# Side-chain changes in a minibinder for a Leptospira membrane-binding protein

A site built from β-strands and loops poses two chemical problems at once: exposed backbone groups need precisely aligned hydrogen-bond partners, and the side chains around them need a complementary surface. The target here is a membrane-binding protein from Leptospira, and the binder is an 86-residue miniprotein. Every structure and effect on binding described here is computed rather than measured.

Target sequence: MDNDPEISLGLESTYFYKGQKFSGKMKSIHPNGTIRITSFLNGLEDGPTIDIFPDGQRSAEYFYKQGKRTGIHRGWYENGKARFQYSYQDDLAVGDHWEWHEDGKVYRYAKFENGINVGTKVWRKDGKIYSNYTYSPERLYGVIGSKLCFKLKGDETNKKTIINP

Starting binder: DKLFWKFEFEIDGYELEVTIGEEKKKKDDDDDDDDDDRIYTFTVYLVGSPPKRKFRFQMRNPDPSGSYRTTIKIVMAAYKELKKQQ

Here is the predicted structure of the unmutated complex.
Amino acid sequence: MDNDPEISLGLESTYFYKGQKFSGKMKSIHPNGTIRITSFLNGLEDGPTIDIFPDGQRSAEYFYKQGKRTGIHRGWYENGKARFQYSYQDDLAVGDHWEWHEDGKVYRYAKFENGINVGTKVWRKDGKIYSNYTYSPERLYGVIGSKLCFKLKGDETNKKTIINP
Amino acid sequence: DKLFWKFEFEIDGYELEVTIGEEKKKKDDDDDDDDDDRIYTFTVYLVGSPPKRKFRFQMRNPDPSGSYRTTIKIVMAAYKELKKQQ
């Protein structure tokens, strides 16, 4: 005779055990066929997280240290070309952040210092720079609201672009 | 119904599979409205050991933000119960 284990109706936190934490890998399978493999240590993301297209190709890789983003995170299109490359330290965007079009041409670069965007370049499809901004950290301190007021001199078609990670 | 998410875990040499099903609870019969309850059913199996045992957990209108922590807590609780029956 088949015996179902107990059926538990959800009173939220009453089912959870403190103190017992998962270490290992969790494979998440989405109905559309995409797969994510996440590494845990003592209940927190630690090590690589790998995303996989339905055809088995790697679509992204992320890295965590105790639940915080760290290292270089990469993504790809299904055609195998790079989609993004971001750098993090302690959950903060740092260093160089790249984004590419599906044809492999770069379309966006941003530089971050301690989570703050300090400069952004945007390219047109012909490879020429369309927008090029550099931002002062002091201006970021002094701006309450949505607007950065500093603009590079001499470019009338510049667009302000601020990327928060 | 159709699987919403499927997860596979390896814990202490055991393999567990979690499936998450979603259904709308027909609470209002006036019209189709967004306030209907969402019931998520987490079914946890210990893979490979006969007889197949499963645990089900239900949550009403859980946070849909995709936090794995809730799923992990459910699987660890189920694992502890499944292990007792070994």
């Amino acid at each position: 005779m088949d015996n179902d284990p107990e059926i538990s109706l959800g009173l939220e936190s009453t089912y959870f055990y403190k103190g017992q934490k998962f270490s290992g890998k969790m494979k998440s399978i989405h109905p559309n066929g995409t797969i994510r493999i996440t590494s845990f240590l003592n209940g927190l993301e630690d090590g690589p997280t790998i995303d996989i297209f339905p055809d088995g190709q790697r679509s992204a890789e992320y890295f965590y240290k105790q639940g915080k983003r760290t290292g270089i995170h990469r993504g790809w299109y299904e055609n195998g070309k790079a989609r993004f490359q971001y750098s993090y330290q302690d959950d903060l965007a740092v260093g160089d952040h790249w984004e590419w079009h599906e044809d492999g041409k770069v379309y966006r670069y941003a530089k971050f210092e301690n989570g703050i965007n300090v400069g952004t370049k945007v390219w047109r499809k012909d490879g020429k720079i369309y927008s090029n901004y550099t931002y002062s950290p002091e201006r970021l301190y002094g701006v309450i609201g949505s607007k950065l007021c500093f603009k590079l001199k001499g470019d009338e078609t510049n667009k302000k672009t601020i990327i928060n990670p | 119904d159709k699987l919403f998410w499927k997860f596979e875990f390896e814990i202490d040499g055991y393999e567990l599979e979690v499936t998450i099903g979603e259904e709308k609870k027909k609470k209002d019969d006036d019209d189709d409205d967004d306030d209907d309850d969402r019931i998520y059913t987490f079914t946890v199996y210990l893979v490979g050991s006969p007889p197949k045992r499963k645990f089900r957990f239900q949550m009403r209108n859980p946070d849909p933000s995709g936090s794995y922590r809730t799923t992990i807590k459910i699987v660890m609780a189920a694992y502890k119960e499944l292990k007792k029956q070994q």

Initially, the binder's first strand pairs with target I29 and K27 through the backbones of K6 and E8. Binder F7, F9, I11 and the helix residue I72 cover a hydrophobic patch formed by target F22, M26 and F40, while the fourth strand meets target P5 and Y15. Each candidate is made from, and compared with, the best design so far, called the working design. All changes are in the binder.

## K6→I/Y68→D

The candidate carrying K6→I/Y68→D scores below the starting design. Binder K6 pairs with and rests against target I29, and Y68, in the helix, lies on target M26 and R36. Aspartate would replace that broad aromatic surface with a small charged group, but the candidate has no reliable pose, and the two effects cannot be separated.

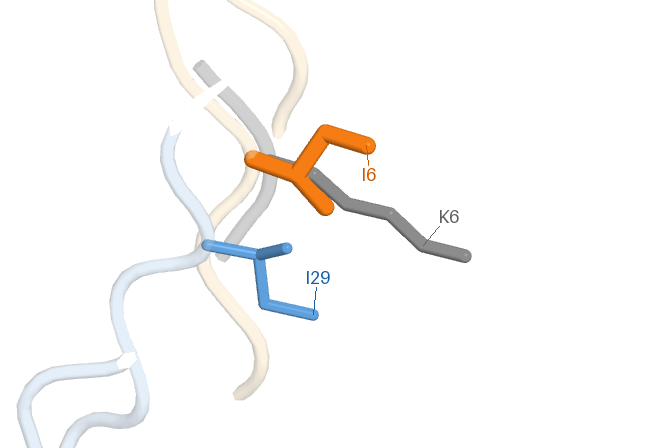
K6→I beside target I29, with the old side chain in gray, the new one in orange and the target in blue. In every panel, a dashed line is a polar contact in that particular model; a bond that most other predictions lack is treated as absent in the text.

## F9→L/F57→A

With F9→L/F57→A, the design is more likely to bind, by the model, and both changes are kept. On the first strand, leucine retains phenylalanine's contacts with target F22 and M26, so a ring appears unnecessary there. On the fourth, position 57 trades target Y15 for target L9. Binder R69 also gains target L44, while K73 loses target F16. Less bulk may let the surfaces settle together, though neither change can be credited alone.

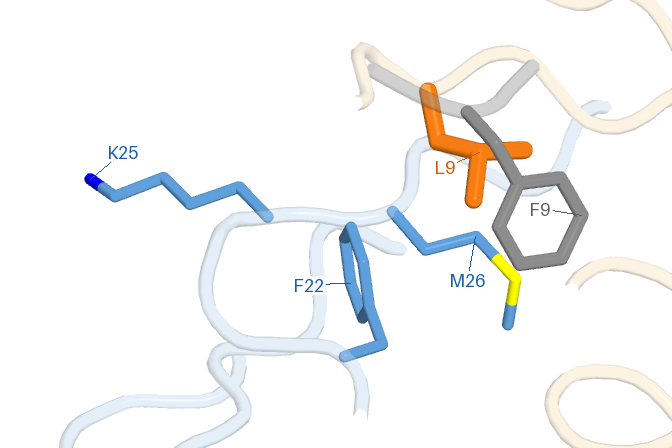
F9→L with target F22, K25 and M26.

## F7→K/M76→Q

F7→K/M76→Q scores far below the working design. Binder F7 lies against target M26 and S28, and the helix residue M76 against target Y17, Q20 and F22. Both replacements are more polar, but the model cannot place the candidate with confidence, leaving unclear which change matters.

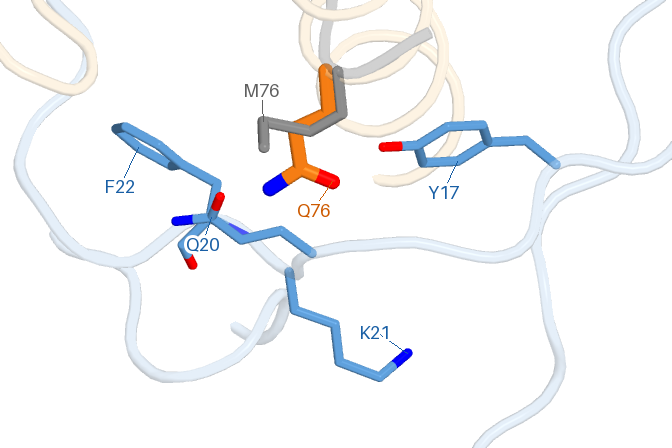
M76→Q laid onto the earlier design's pose, with target Y17, Q20, K21 and F22.

## M59→V

The single change M59→V makes binding less likely, by the model. This fourth-strand methionine has no consistent target contact, and the valine candidate yields no dependable pose. The contacts do not explain the result.

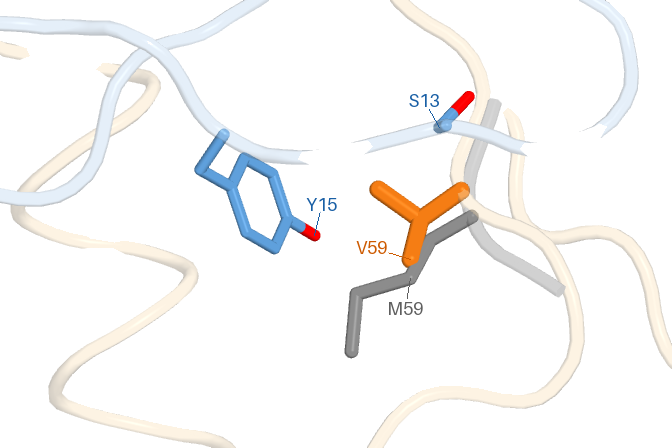
M59→V with target S13 and Y15.

## I39→G

With I39→G, the candidate scores far below the working design. Binder I39, on the third strand, contacts target L11; after the change, the binder's placement is uncertain. Glycine removes the side chain and frees the backbone, so it may cost both a hydrophobic contact and sheet stability.

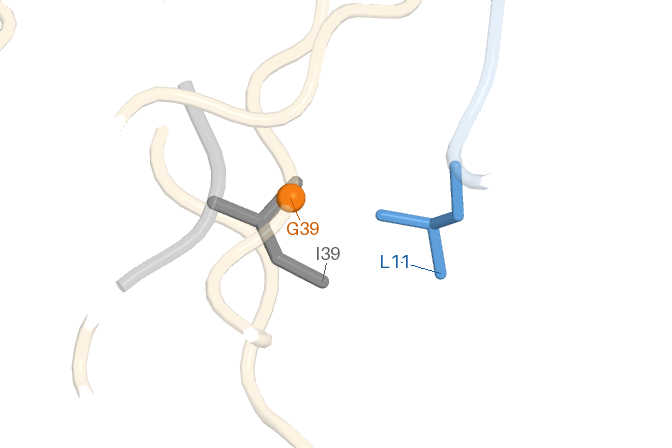
I39→G overlaid on the earlier design's pose, beside target L11.

## E8→Q/I72→P

The E8→Q/I72→P candidate is far less likely to bind, by the model. Binder E8 pairs with the backbone of target K27 and touches I29, while I72 sits on target F22, M26 and F40. No convincing complex remains. Glutamine could preserve backbone pairing, whereas proline lacks the amide hydrogen a helix needs, making it the likelier cause, although it is not tested alone.

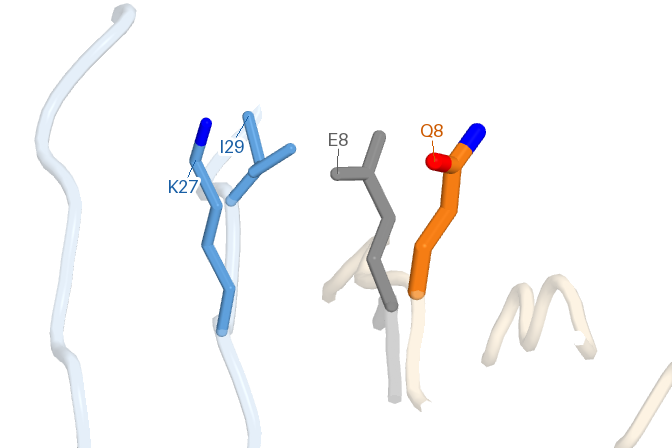
E8→Q laid onto the earlier design's pose, with target K27 and I29.

## Q58→K

Q58→K scores above the working design and is carried forward. On the fourth strand, glutamine only grazes target L9, G10 and L11. With lysine, the pose shifts and position 58 forms a backbone hydrogen bond with target E6. Binder R56 gains another with target S8, and E81 reaches target L9. The benefit plausibly comes from this second stretch of strand pairing, with a positive charge suiting the target's acidic N-terminal segment.

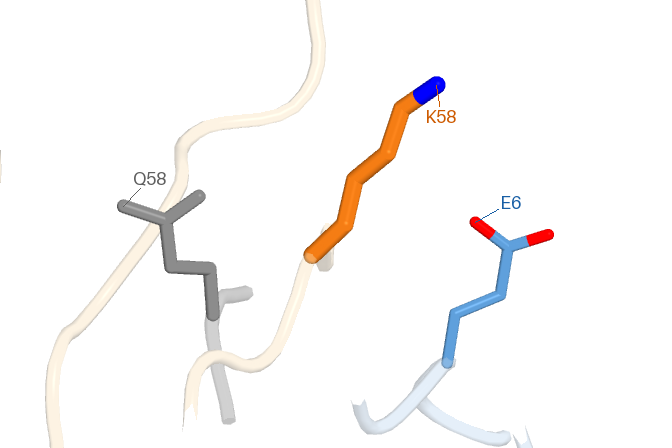
Q58→K beside target E6, with the old binder laid onto the new pose.

## K54→V/A77→D

Combining K54→V/A77→D leaves the design far less likely to bind, by the model. Binder K54 occupies a loop without a steady target partner, while A77, in the helix, rests on target Y17. The candidate has no trustworthy pose. Burying aspartate against an aromatic ring could be costly, though the loop change may contribute.

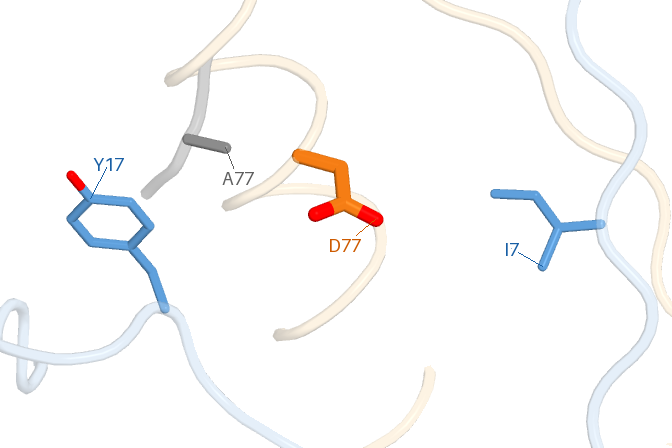
A77→D with target I7 and Y17.

## F4→V

The F4→V candidate scores below the working design. Early in the first strand, phenylalanine brushes target I29, H30 and P31; valine brushes only the last two. The binder moves, bringing F55 onto target I7 and I74 onto target L11, but separating E81 from target L9. These mixed shifts offer no clear explanation.

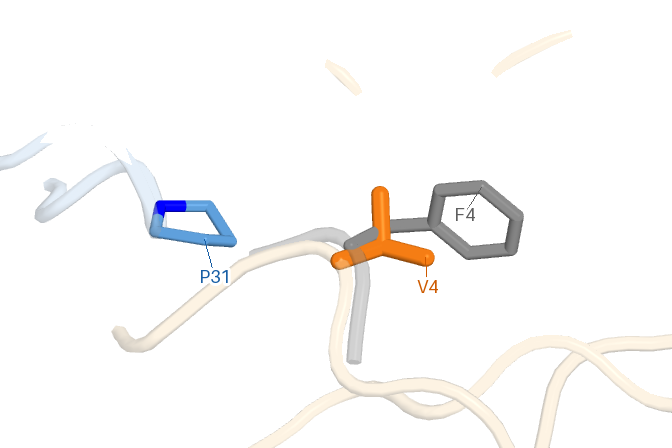
F4→V beside target P31.

## R53→I/K73→G

R53→I/K73→G scores far below the working design. Loop position 53 loses its light touch on target L9. In the helix, K73 gives up a salt bridge with target D4, and glycine merely skims target Y17 and Q20. In the altered pose, binder K54 contacts target E6 and pairs with I7, but R56 loses its backbone bond to target S8 and E81 leaves target L9. The lost charge pair and a more flexible helix may both matter.

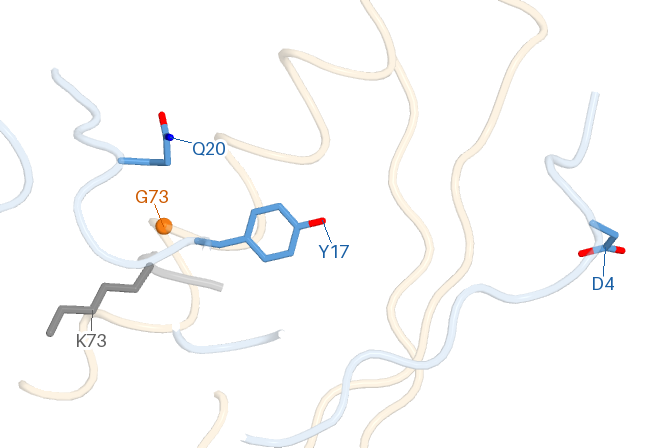
K73→G with target D4, Y17 and Q20.

## L9→W/P62→V

After L9→W/P62→V, binding is far less likely, by the model. Binder L9 fits against target F22 and M26, whereas the loop residue P62 has no lasting target contact. The candidate cannot be reliably placed. Tryptophan may overfill a space that accepts phenylalanine or leucine, or losing proline may loosen the loop.

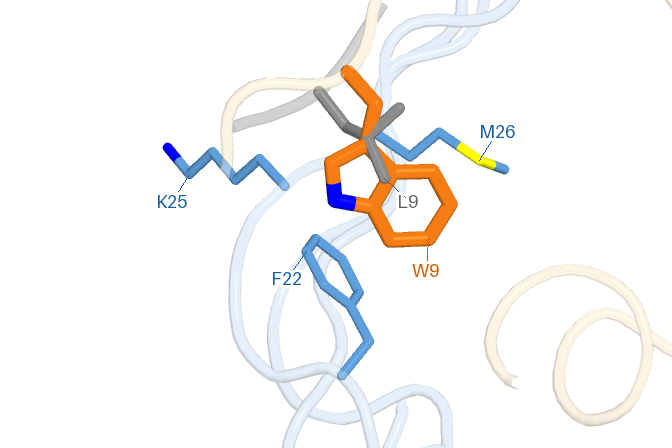
L9→W overlaid on the earlier design's pose, with target F22, K25 and M26.

## A57→K

The candidate with A57→K scores far below the working design. Alanine makes only glancing contact with target E6 and I7, but lies between binder R56 and K58, which both pair with the target's backbone. Lysine gives no credible pose, perhaps because a long, charged side chain is hard to accommodate at this junction.

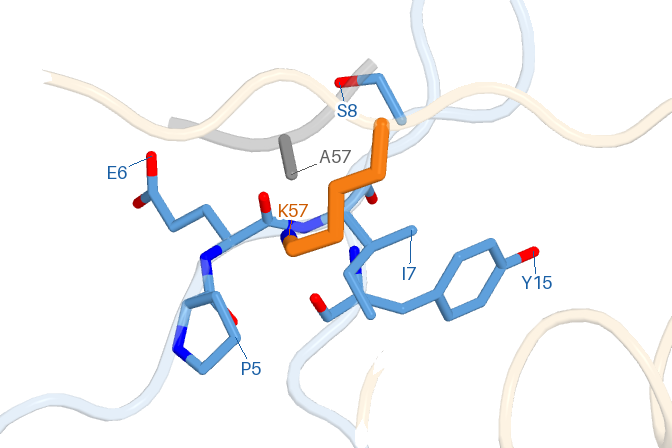
A57→K laid onto the earlier design's pose, with target P5, E6, I7, S8 and Y15.

## W5→V

W5→V makes the design more likely to bind, by the model, and joins the working design. Valine keeps the first strand's contact with target H30. Binder Y68 gains a hydrogen bond to that histidine, while E81 loses target L9. A smaller, β-branched residue may favor the strand conformation and leave room for the tyrosine.

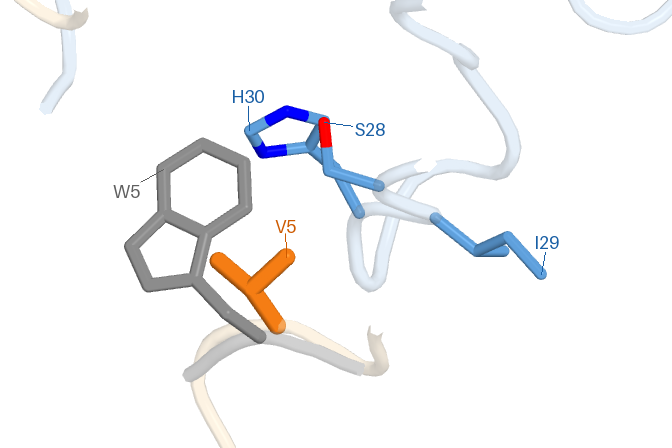
W5→V with target S28, I29 and H30.

## F7→K/M59→V

Together, F7→K/M59→V score above the working design, and both are retained. Lysine preserves the contacts with target M26 and S28, presumably through its hydrocarbon stem, and adds hydrogen bonds to target S28 and the backbone of P165. Position 59, previously without a steady partner, now grazes target L9.

As the pose shifts, binder F4 meets target I163 and P165, and Y40 meets I163. Binder K6 and E8 stop packing against target I29 and K27, respectively, and G66 loses a hydrogen bond to target R36. Engaging the target's C-terminal tail may outweigh these losses. Both changes appear in earlier rejected candidates, which suggests that their effects depend on the surrounding sequence.

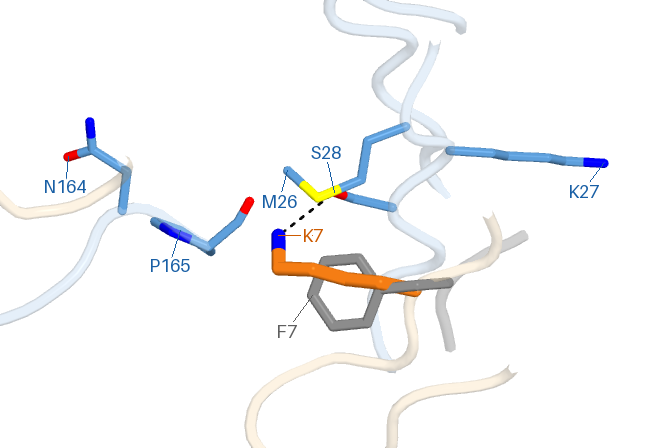
F7→K with target M26, K27, S28, N164 and P165.

## K6→I

On its own, K6→I leaves the design far less likely to bind, by the model. Binder K6 pairs with target I29 through its backbone, which isoleucine could also do, yet no reliable complex emerges. The contacts leave this unexplained, although both candidates containing this change fare poorly.

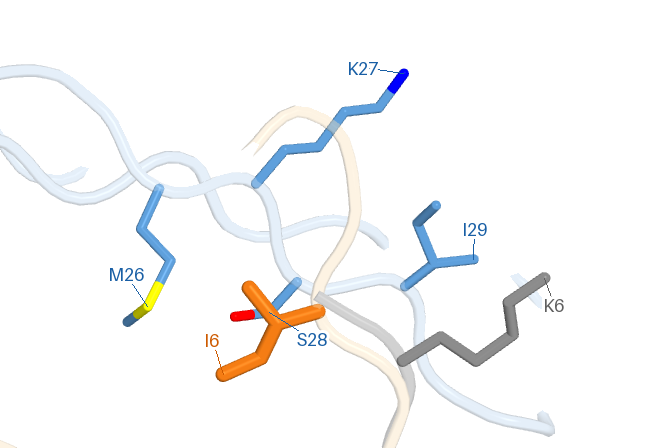
K6→I overlaid on the earlier design's pose, with target M26, K27, S28 and I29.

## F4→L/I72→W

F4→L/I72→W scores far below the working design. Position 4 leaves target I163 and P165 and only brushes H30 and P31. Tryptophan at 72 keeps target F22 and F40 and adds M26. Elsewhere, binder L3 loses target P31, F42 loses target I163, and Y68 loses its hydrogen bond to target R36. Reduced contact with the tail and crowding beneath the helix are both plausible causes.

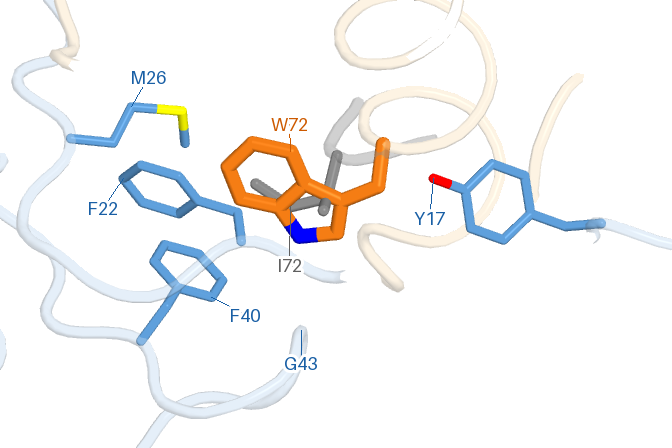
I72→W with target Y17, F22, M26, F40 and G43.

## The resulting design and the target's preferences

The best design carries W5→V/F7→K/F9→L/F57→A/Q58→K/M59→V. It scores far above the start, and its interface is predicted with confidence.

Final binder: DKLFVKKELEIDGYELEVTIGEEKKKKDDDDDDDDDDRIYTFTVYLVGSPPKRKFRAKVRNPDPSGSYRTTIKIVMAAYKELKKQQ

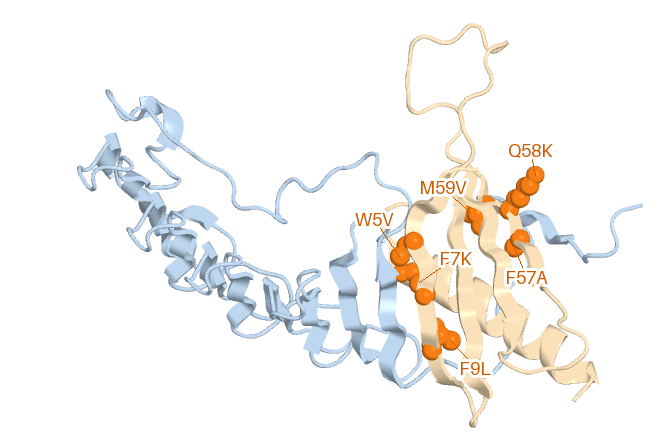
The final complex, with the target in pale blue, the binder in pale orange and side chains that differ from the start as orange spheres.

The predictions favor a binder that pairs with two target strands. Binder K6 and E8 bond to the backbones of target I29 and K27. In the final pose, R56 and K58 pair with target I7, K58 also pairs with target L9, and their positive side chains form salt bridges with target D4 and E6, respectively.

The hydrophobic patch at target F22, M26 and F40 appears to suit medium-sized nonpolar side chains, supplied by binder L9, I11, I72 and M76, with Y68 adding a ring and hydrogen bonds. The target's tail is met by the binder's aromatic F4, Y40 and F42 and by hydrogen bonds from K7 and S67. Small residues are favored at binder positions 5 and 57, while lysine at 7 is favored only as tested, alongside V59.

The predictions argue against isoleucine at binder position 6, valine at 4, glycine at 39 and lysine at 57. Less certainly, because the changes come in pairs, they also discourage tryptophan at 9 or 72, proline or glycine in the helix, and aspartate at 68 or 77.